Substitutions in a minibinder against a polyketide cyclase

The target was a polyketide cyclase from Ornithinimicrobium.

Target sequence: MSAATFRTGHEVLVRAPVHRVWRTLTGDVGSWWSTVSRRGSVSASLEPYVGGRVVEENASRPWGTITGWCPAGHLEVRGRMDLPAGVSGLLEVELEETTGGTWLHVLHHVVGPWETARWVRSTDSWRTMAEQVALLAEQSRGSLGPVPDVLQAGGHG

Starting binder sequence: MVVERPDGVVRLVIELLEDGSLDVNGVLETRRGDVGPFTFIIPPDATDADVRRMVRRNHRHVWGDFLDPDDEDLLEAMVREVLRRFRRARRRR

Structure prediction before any mutation:
């Protein structure tokens, strides 16, 4: 009973195709990273594969390591992040295409001793991240428009 | 909205956003401190089923280690309050 798991989450409908939301989330990390960084206005890079790292500018350690990578579906990152010693993090981001857009669901798990782990500074950051990703994905709809027909099964005709 | 439970107090803050969506923020206040929060955005074209799913999913995923994830009285109270605010917001537009 010494360790506990705490979770925070945010869920929003993004009015954009799922591939555009994915690109914003994983390909344009620099456009939203400052909203989750405790180091202020720093950027980050993301290596897009399982085992790839998420690294903040001028940091001495990776923020986390990608442990799940399903394009346009699921991103999973594990690591110390900006969490206190003895606490580990798991970030899960799920995308689900639906009528009218893409459900974006962010869930952040923290595991550690009760008194330390329940203190989750990232609660506002993950909500802000999800909303910024949503905003950016919706703003860029004009540059590519909907998912191109050649990439969709219906484009076969 | 505030709902008392033996293990803590549930607090929902519901705000209308400029685009007609509802911003739902839930926090569980326990004797040892606050747990959560969860937040979700209900689009103006959401269905009752969408609202129920969002409430259940976020309760289970965020508070399930601290409150009964199948507490139907609590879940229905939360859903009813969110729907009441959603319907009120639609009439004000």
């Amino acid at each position: 009973m010494s360790a506990a798991t705490f979770r925070t989450g945010h869920e929003v409908l993004v009015r954009a195709p799922v591939h555009r939301v994915w690109r914003t989330l994983t390909g344009d990390v620099g456009s939203w990273w400052s909203t989750v960084s405790r180091r202020g206005s720093v950027s980050a890079s993301l290596e897009p594969y399982v085992g790839g790292r998420v690294v903040e500018e001028n940091a001495s350690r990776p923020w986390g390591t990608i442990t799940g990578w399903c394009p346009a579906g699921h991103l999973e990152v594990r690591g110390r992040m900006d969490l206190p010693a003895g606490v580990s993090g798991l970030l899960e981001v799920e995308l689900e295409e639906t009528t009218g857009g893409t459900w974006l669901h962010v869930l952040h798990h923290v595991v550690g001793p009760w008194e330390t782990a329940r203190w989750v500074r990232s609660t506002d950051s993950w909500r802000t991240m999800a909303e910024q990703v949503a905003l950016l994905a919706e703003q860029s709809r004009g540059s590519l428009g909907p998912v191109p027909d050649v990439l969709q099964a219906g484009g076969h005709g | 909205m505030v709902v008392e439970r033996p293990d803590g107090v549930v607090r929902l803050v519901i705000e209308l956003l400029e685009d007609g969506s509802l911003d739902v923020n839930g926090v569980l206040e326990t004797r040892r401190g606050d747990v959560g929060p969860f937040t979700f955005i209900i689009p103006p074209d959401a269905t009752d089923a969408d609202v129920r799913r969002m409430v259940r999913r976020n309760h289970r995923h965020v508070w399930g280690d601290f409150l009964d994830p199948d507490d139907e009285d609590l879940l229905e109270a939360m859903v009813r309050e969110v729907l009441r605010r959603f319907r009120r917001a639609r009439r004000r537009r």

All structures and outcomes described here were predicted by computation, and none was measured.

Mutant 1. Thr39Ser removed a methyl group in the binder's fourth strand, where threonine paired its backbone with target Gly9 and Glu11 and hydrogen-bonded to His10. The mutant came out ahead in the prediction and became the running best. Serine kept those bonds and added one to target Arg127, as did binder Asn25, while binder Arg53 engaged target Glu11 and Trp103. The interface may have settled more closely.

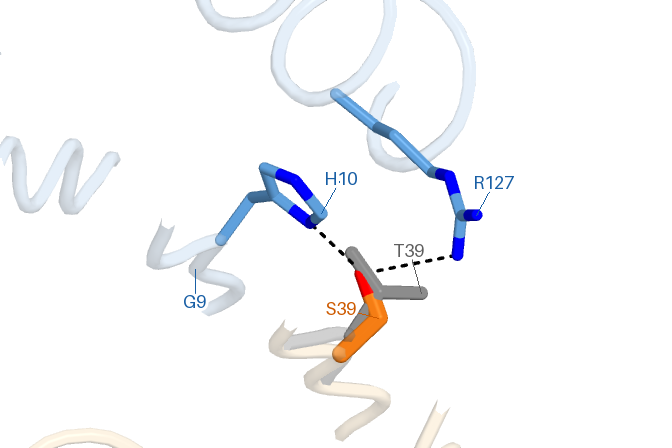
Thr39Ser is shown with the old side chain gray, the new one orange, and target Gly9, His10 and Arg127 blue. Dashes in these pictures mark polar contacts in a single prediction; the text follows the consensus of the predictions, so the two can differ.

Mutant 2. Val35Gly removed a fourth-strand side chain that had no lasting contact with the target. It was predicted to improve binding and was kept. Glycine formed backbone hydrogen bonds with target Thr5 and Arg7, and binder Phe66 settled against that arginine. Losing the bulk probably let the two strands pair over a longer stretch.

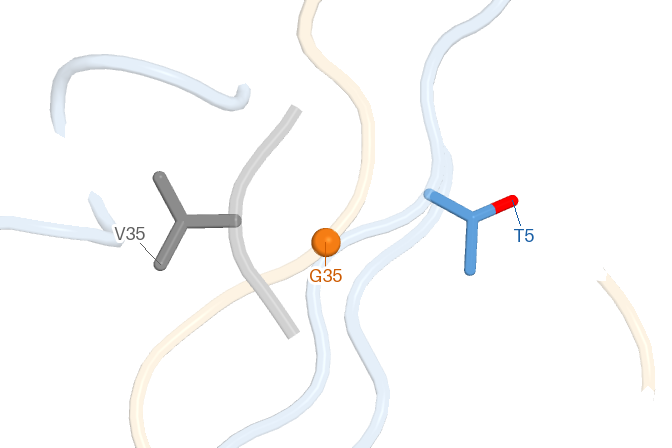
Val35Gly is shown by target Thr5, with the old binder laid onto the new pose.

Mutant 3. His61Glu put an acid in the binder's first helix, where histidine lay against target His105 and Leu107 and its backbone hydrogen-bonded to Arg7. The mutant came out far behind in the prediction and was dropped. It could not be placed reliably on the target, leaving no contacts to explain the loss.

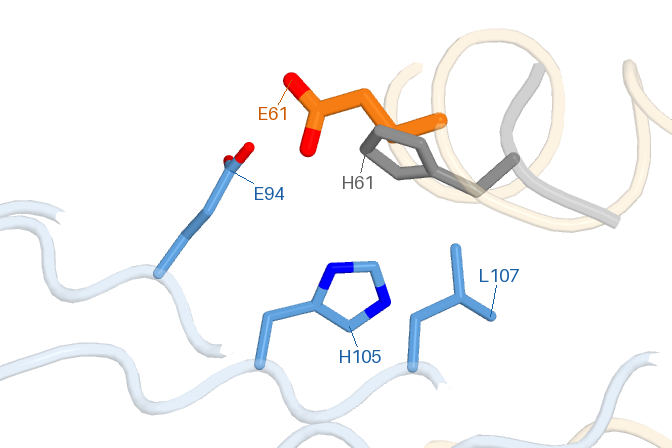
His61Glu is laid onto the earlier pose, near target Glu94, His105 and Leu107.

Mutant 4. Asp23Gln/Gly35Asp/Ser39His/Phe40Tyr altered the third and fourth strands. Binder Asp23 had formed a salt bridge with target Arg127, Gly35 and Ser39 had paired with the target's strand, and Phe40 had rested on target Glu11. The set was predicted to impair binding severely and was discarded. No dependable complex emerged. Larger residues may have obstructed strand pairing, but no single substitution could be blamed.

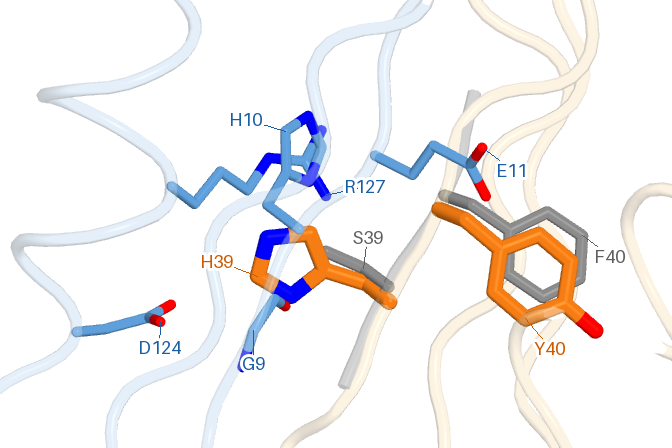
Ser39His and Phe40Tyr are laid onto the earlier pose, near target His10, Glu11 and Arg127.

Mutant 5. Pro37Val replaced a fourth-strand proline that touched target Thr8 and made backbone hydrogen bonds to it and to Gly9. Predicted binding improved, and the mutant became the running best. Valine packed against target Phe6 and paired with both Arg7 and Gly9, probably helped by the backbone NH that proline lacks. Binder Val62 also took over His61's hydrogen bond to target Arg7.

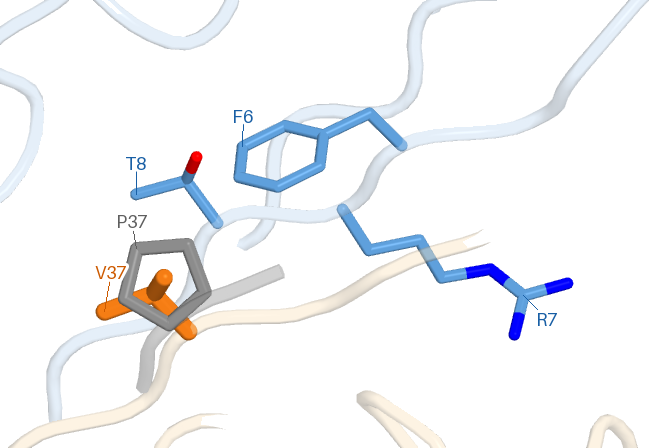
Pro37Val is shown with target Phe6, Arg7 and Thr8.

Mutant 6. Ser39Thr restored the original fourth-strand residue where serine hydrogen-bonded to target Gly9, His10 and Glu11. The prediction came out about level, so serine stayed. Threonine kept those bonds and leaned on target Arg127, suggesting that serine's earlier advantage depended on the surrounding sequence.

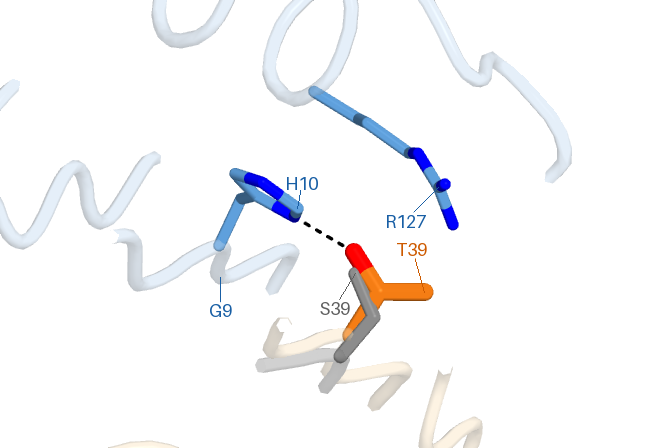
Ser39Thr is shown with target Gly9, His10 and Arg127.

Mutant 7. Val37Glu introduced a charge where valine touched target Phe6 and paired with Arg7 and Gly9. Predicted binding was essentially unchanged, and valine was retained. Glutamate preserved the pairing but traded the Phe6 contact for a salt bridge to target Arg121, apparently an even exchange.

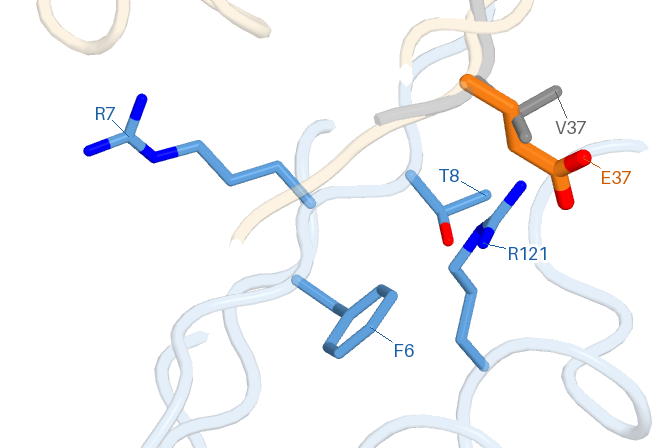
Val37Glu is shown with target Phe6, Arg7, Thr8 and Arg121.

Mutant 8. Arg53Phe replaced a first-helix arginine that, in the running best, only grazed target Trp103. The mutant fell far behind in the prediction and was set aside. Phenylalanine found no stable partner, binder Arg57 stopped packing against target His105, and binder Val62 lost its bond to target Arg7. The arginine may have helped seat the helix.

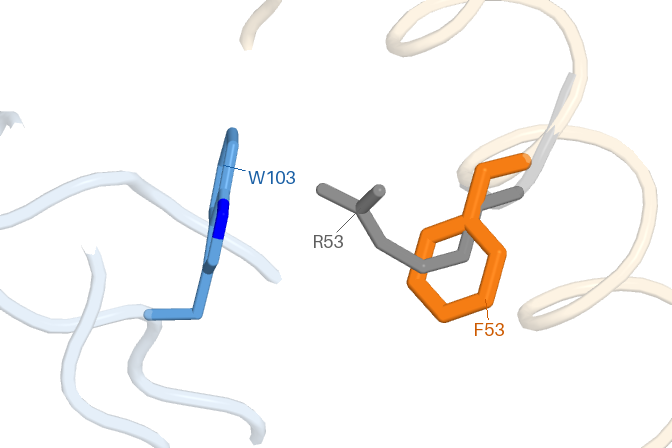
Arg53Phe is shown with target Trp103.

Mutant 9. Asp23Arg/Ser39Thr/Met54Leu/His61Glu spanned the sheet and first helix. Asp23 had bridged to target Arg127, Ser39 had paired with the target's strand, Met54 had touched target Glu11 and Trp103, and His61 had touched target His105. The combination came out ahead in the prediction, and all four substitutions were carried forward. Arg23 had no steady partner, Thr39 kept the pairing and met target Arg127, and Leu54 and Glu61 retained their predecessors' packing. Binder Phe38 also reached target Gly9. The gain could not be assigned to one substitution, and Glu61, so costly in mutant 3, was tolerated in this setting.

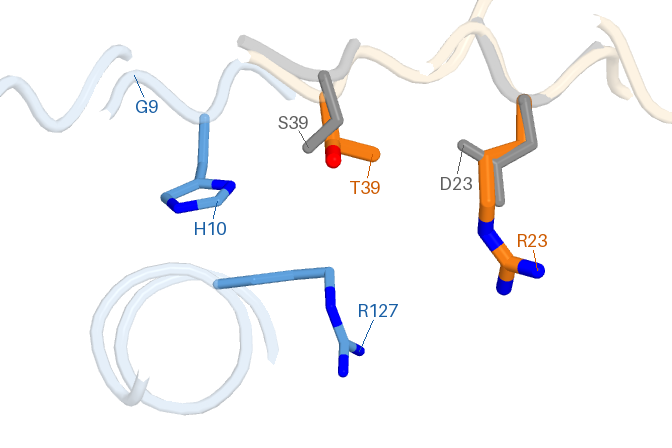
Ser39Thr and Asp23Arg are shown with target Gly9, His10 and Arg127.

Mutant 10. Glu29Asp/Asp45Tyr/Asp65Glu/Phe66Ser changed one third-strand residue and three in loops. The three acids had formed salt bridges with target Arg118, Arg15 and Arg7, respectively, and Phe66 had covered target Thr5 and Arg7. The set was predicted to impair binding greatly and was not kept. Only Glu65 preserved its bridge, Tyr45 lay against target Leu13 and Arg15, and Ser66 scarcely reached target Thr5. Lost charge pairs and lost aromatic packing may both have contributed.

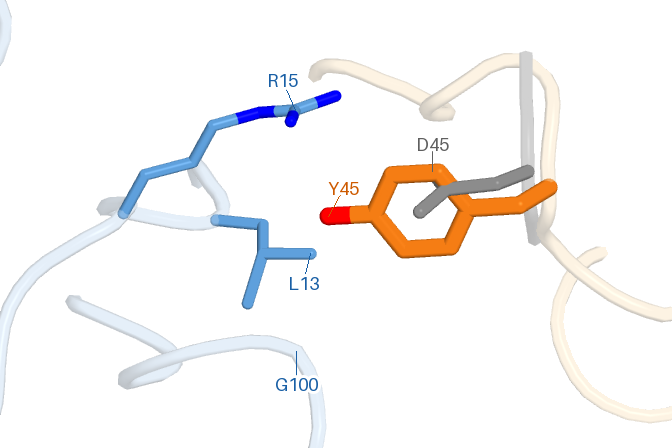
Asp45Tyr is shown with target Leu13, Arg15 and Gly100.

Mutant 11. Leu54Val shortened a first-helix side chain that rested on target Glu11 and Trp103. It came out behind in the prediction, and leucine stayed. Valine touched the same residues, but binder Arg53 lost its bridge to Glu11, and binder Arg23 sat near the like charge of target Arg127. The shorter, beta-branched residue may have shifted the helix.

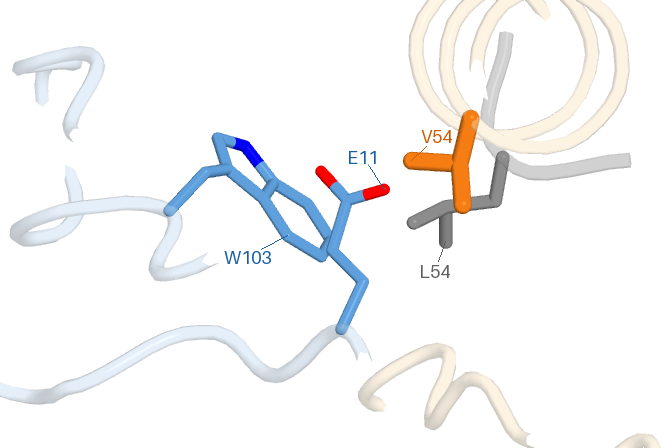
Leu54Val is shown with target Glu11 and Trp103.

Mutant 12. Asp65Leu exchanged a loop acid, salt-bridged to target Arg7, for a hydrocarbon of similar shape. This was predicted to impair binding and was not adopted. Leucine still lay against Arg7, but the bridge disappeared, along with binder Val62's hydrogen bond to that arginine. Packing apparently could not replace these polar contacts.

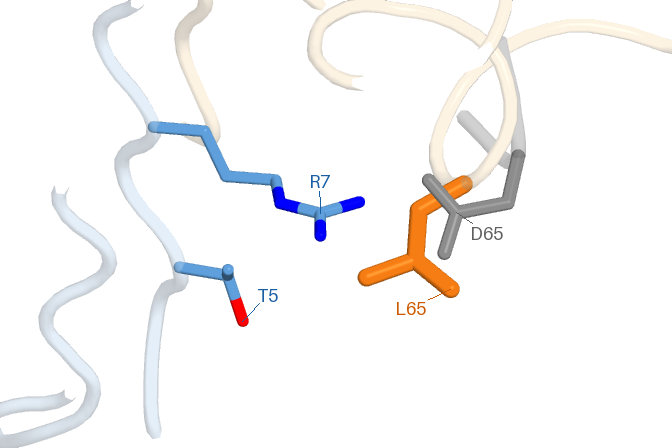
Asp65Leu is shown with target Thr5 and Arg7.

Mutant 13. Asp45Pro replaced the loop acid that paired with target Arg15. The mutant trailed the running best in the prediction and was dropped. Proline only brushed Arg15, and binder Phe38 left target Gly9. The missing salt bridge was the likeliest cause.

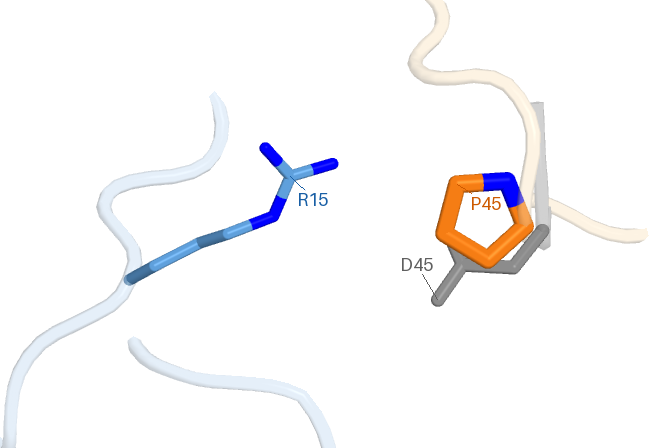
Asp45Pro is shown with target Arg15.

Mutant 14. Asp45Ile put a branched hydrophobic residue in place of the same partner of target Arg15. Predicted binding was sharply impaired, so aspartate remained. Isoleucine made no persistent target contact. This again suggested a need for negative charge, although the contacts did not clearly explain why the cost exceeded proline's.

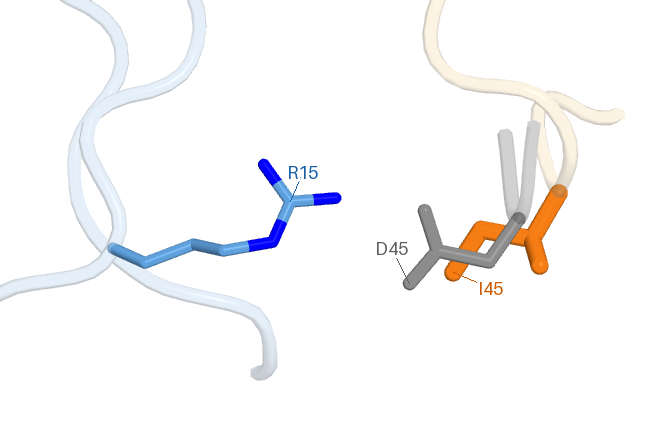
Asp45Ile is shown with target Arg15.

Mutant 15. Arg53Asn replaced the first-helix arginine, which by then bridged to target Glu11 and lay against Trp103. The mutant came out behind in the prediction and was discarded. Asparagine held neither contact, and binder Arg57 let go of target His105. As with phenylalanine, the effect seemed to spread along the helix.

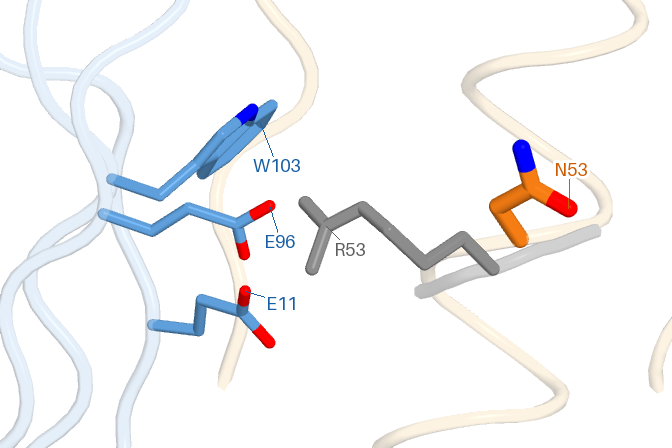
Arg53Asn is shown with target Glu11, Glu96 and Trp103.

Mutant 16. Arg32His/Asp34Glu/Pro43Ala/Asp50Glu altered two loops, the fourth strand and the first helix. Arg32 and Asp50 had lightly touched target Trp114 and Trp103, respectively, Asp34 had hydrogen-bonded to the backbone of target Thr5, and Pro43 had nestled against target Leu13 and Trp103. The prediction put the mutant far behind, and the running best stood. Glu34 only skimmed Thr5, and the other new residues held no contact. Losing the proline's hydrophobic packing plausibly mattered, though it was never tested alone.

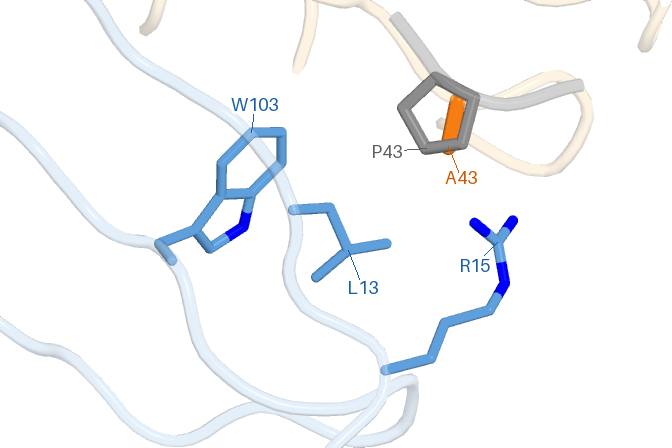
Pro43Ala is shown with target Leu13, Arg15 and Trp103.

The best design overall was mutant 9, which came out far ahead of the start in the prediction and had a confidently modelled interface. It carried Asp23Arg/Val35Gly/Pro37Val/Met54Leu/His61Glu, position 39 having returned to threonine.

Final binder sequence: MVVERPDGVVRLVIELLEDGSLRVNGVLETRRGDGGVFTFIIPPDATDADVRRLVRRNHREVWGDFLDPDDEDLLEAMVREVLRRFRRARRRR

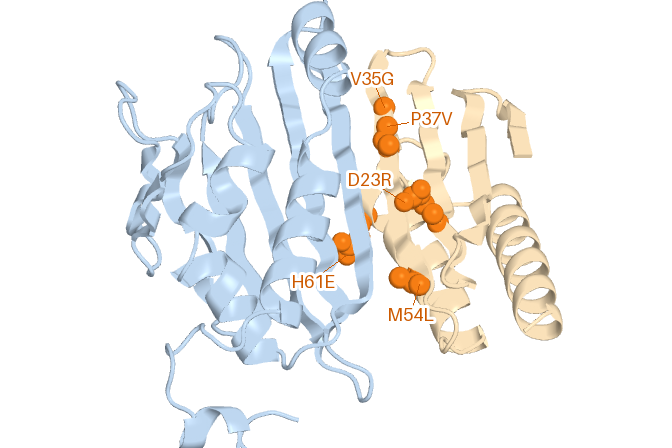
The final complex is shown with the target pale blue, the binder pale orange, and side chains that differ from the start as orange spheres.

The predictions favored a binder whose fourth strand paired, through positions 35, 37, 39 and 41, with the target backbone from Thr5 to Glu11. Glycine suited position 35, a residue with a backbone NH such as valine or glutamate suited 37, and serine or threonine suited 39. Around this strand, they favored acids at binder positions 45 and 65, facing target Arg15 and Arg7, and arginine at 53 with leucine rather than valine at 54, facing target Glu11 and Trp103.

The best design also kept binder Glu29 opposite target Arg118, Pro43 on target Leu13 and Trp103, Arg57 and Asn58 bonded to target Glu11 and His105, and Phe66 against target Thr5 and Arg7, although none was varied alone. The predictions argued against proline at 37, valine at 35, uncharged replacements for Asp45, Arg53 or Asp65, and assuming that a substitution would behave alike in every background.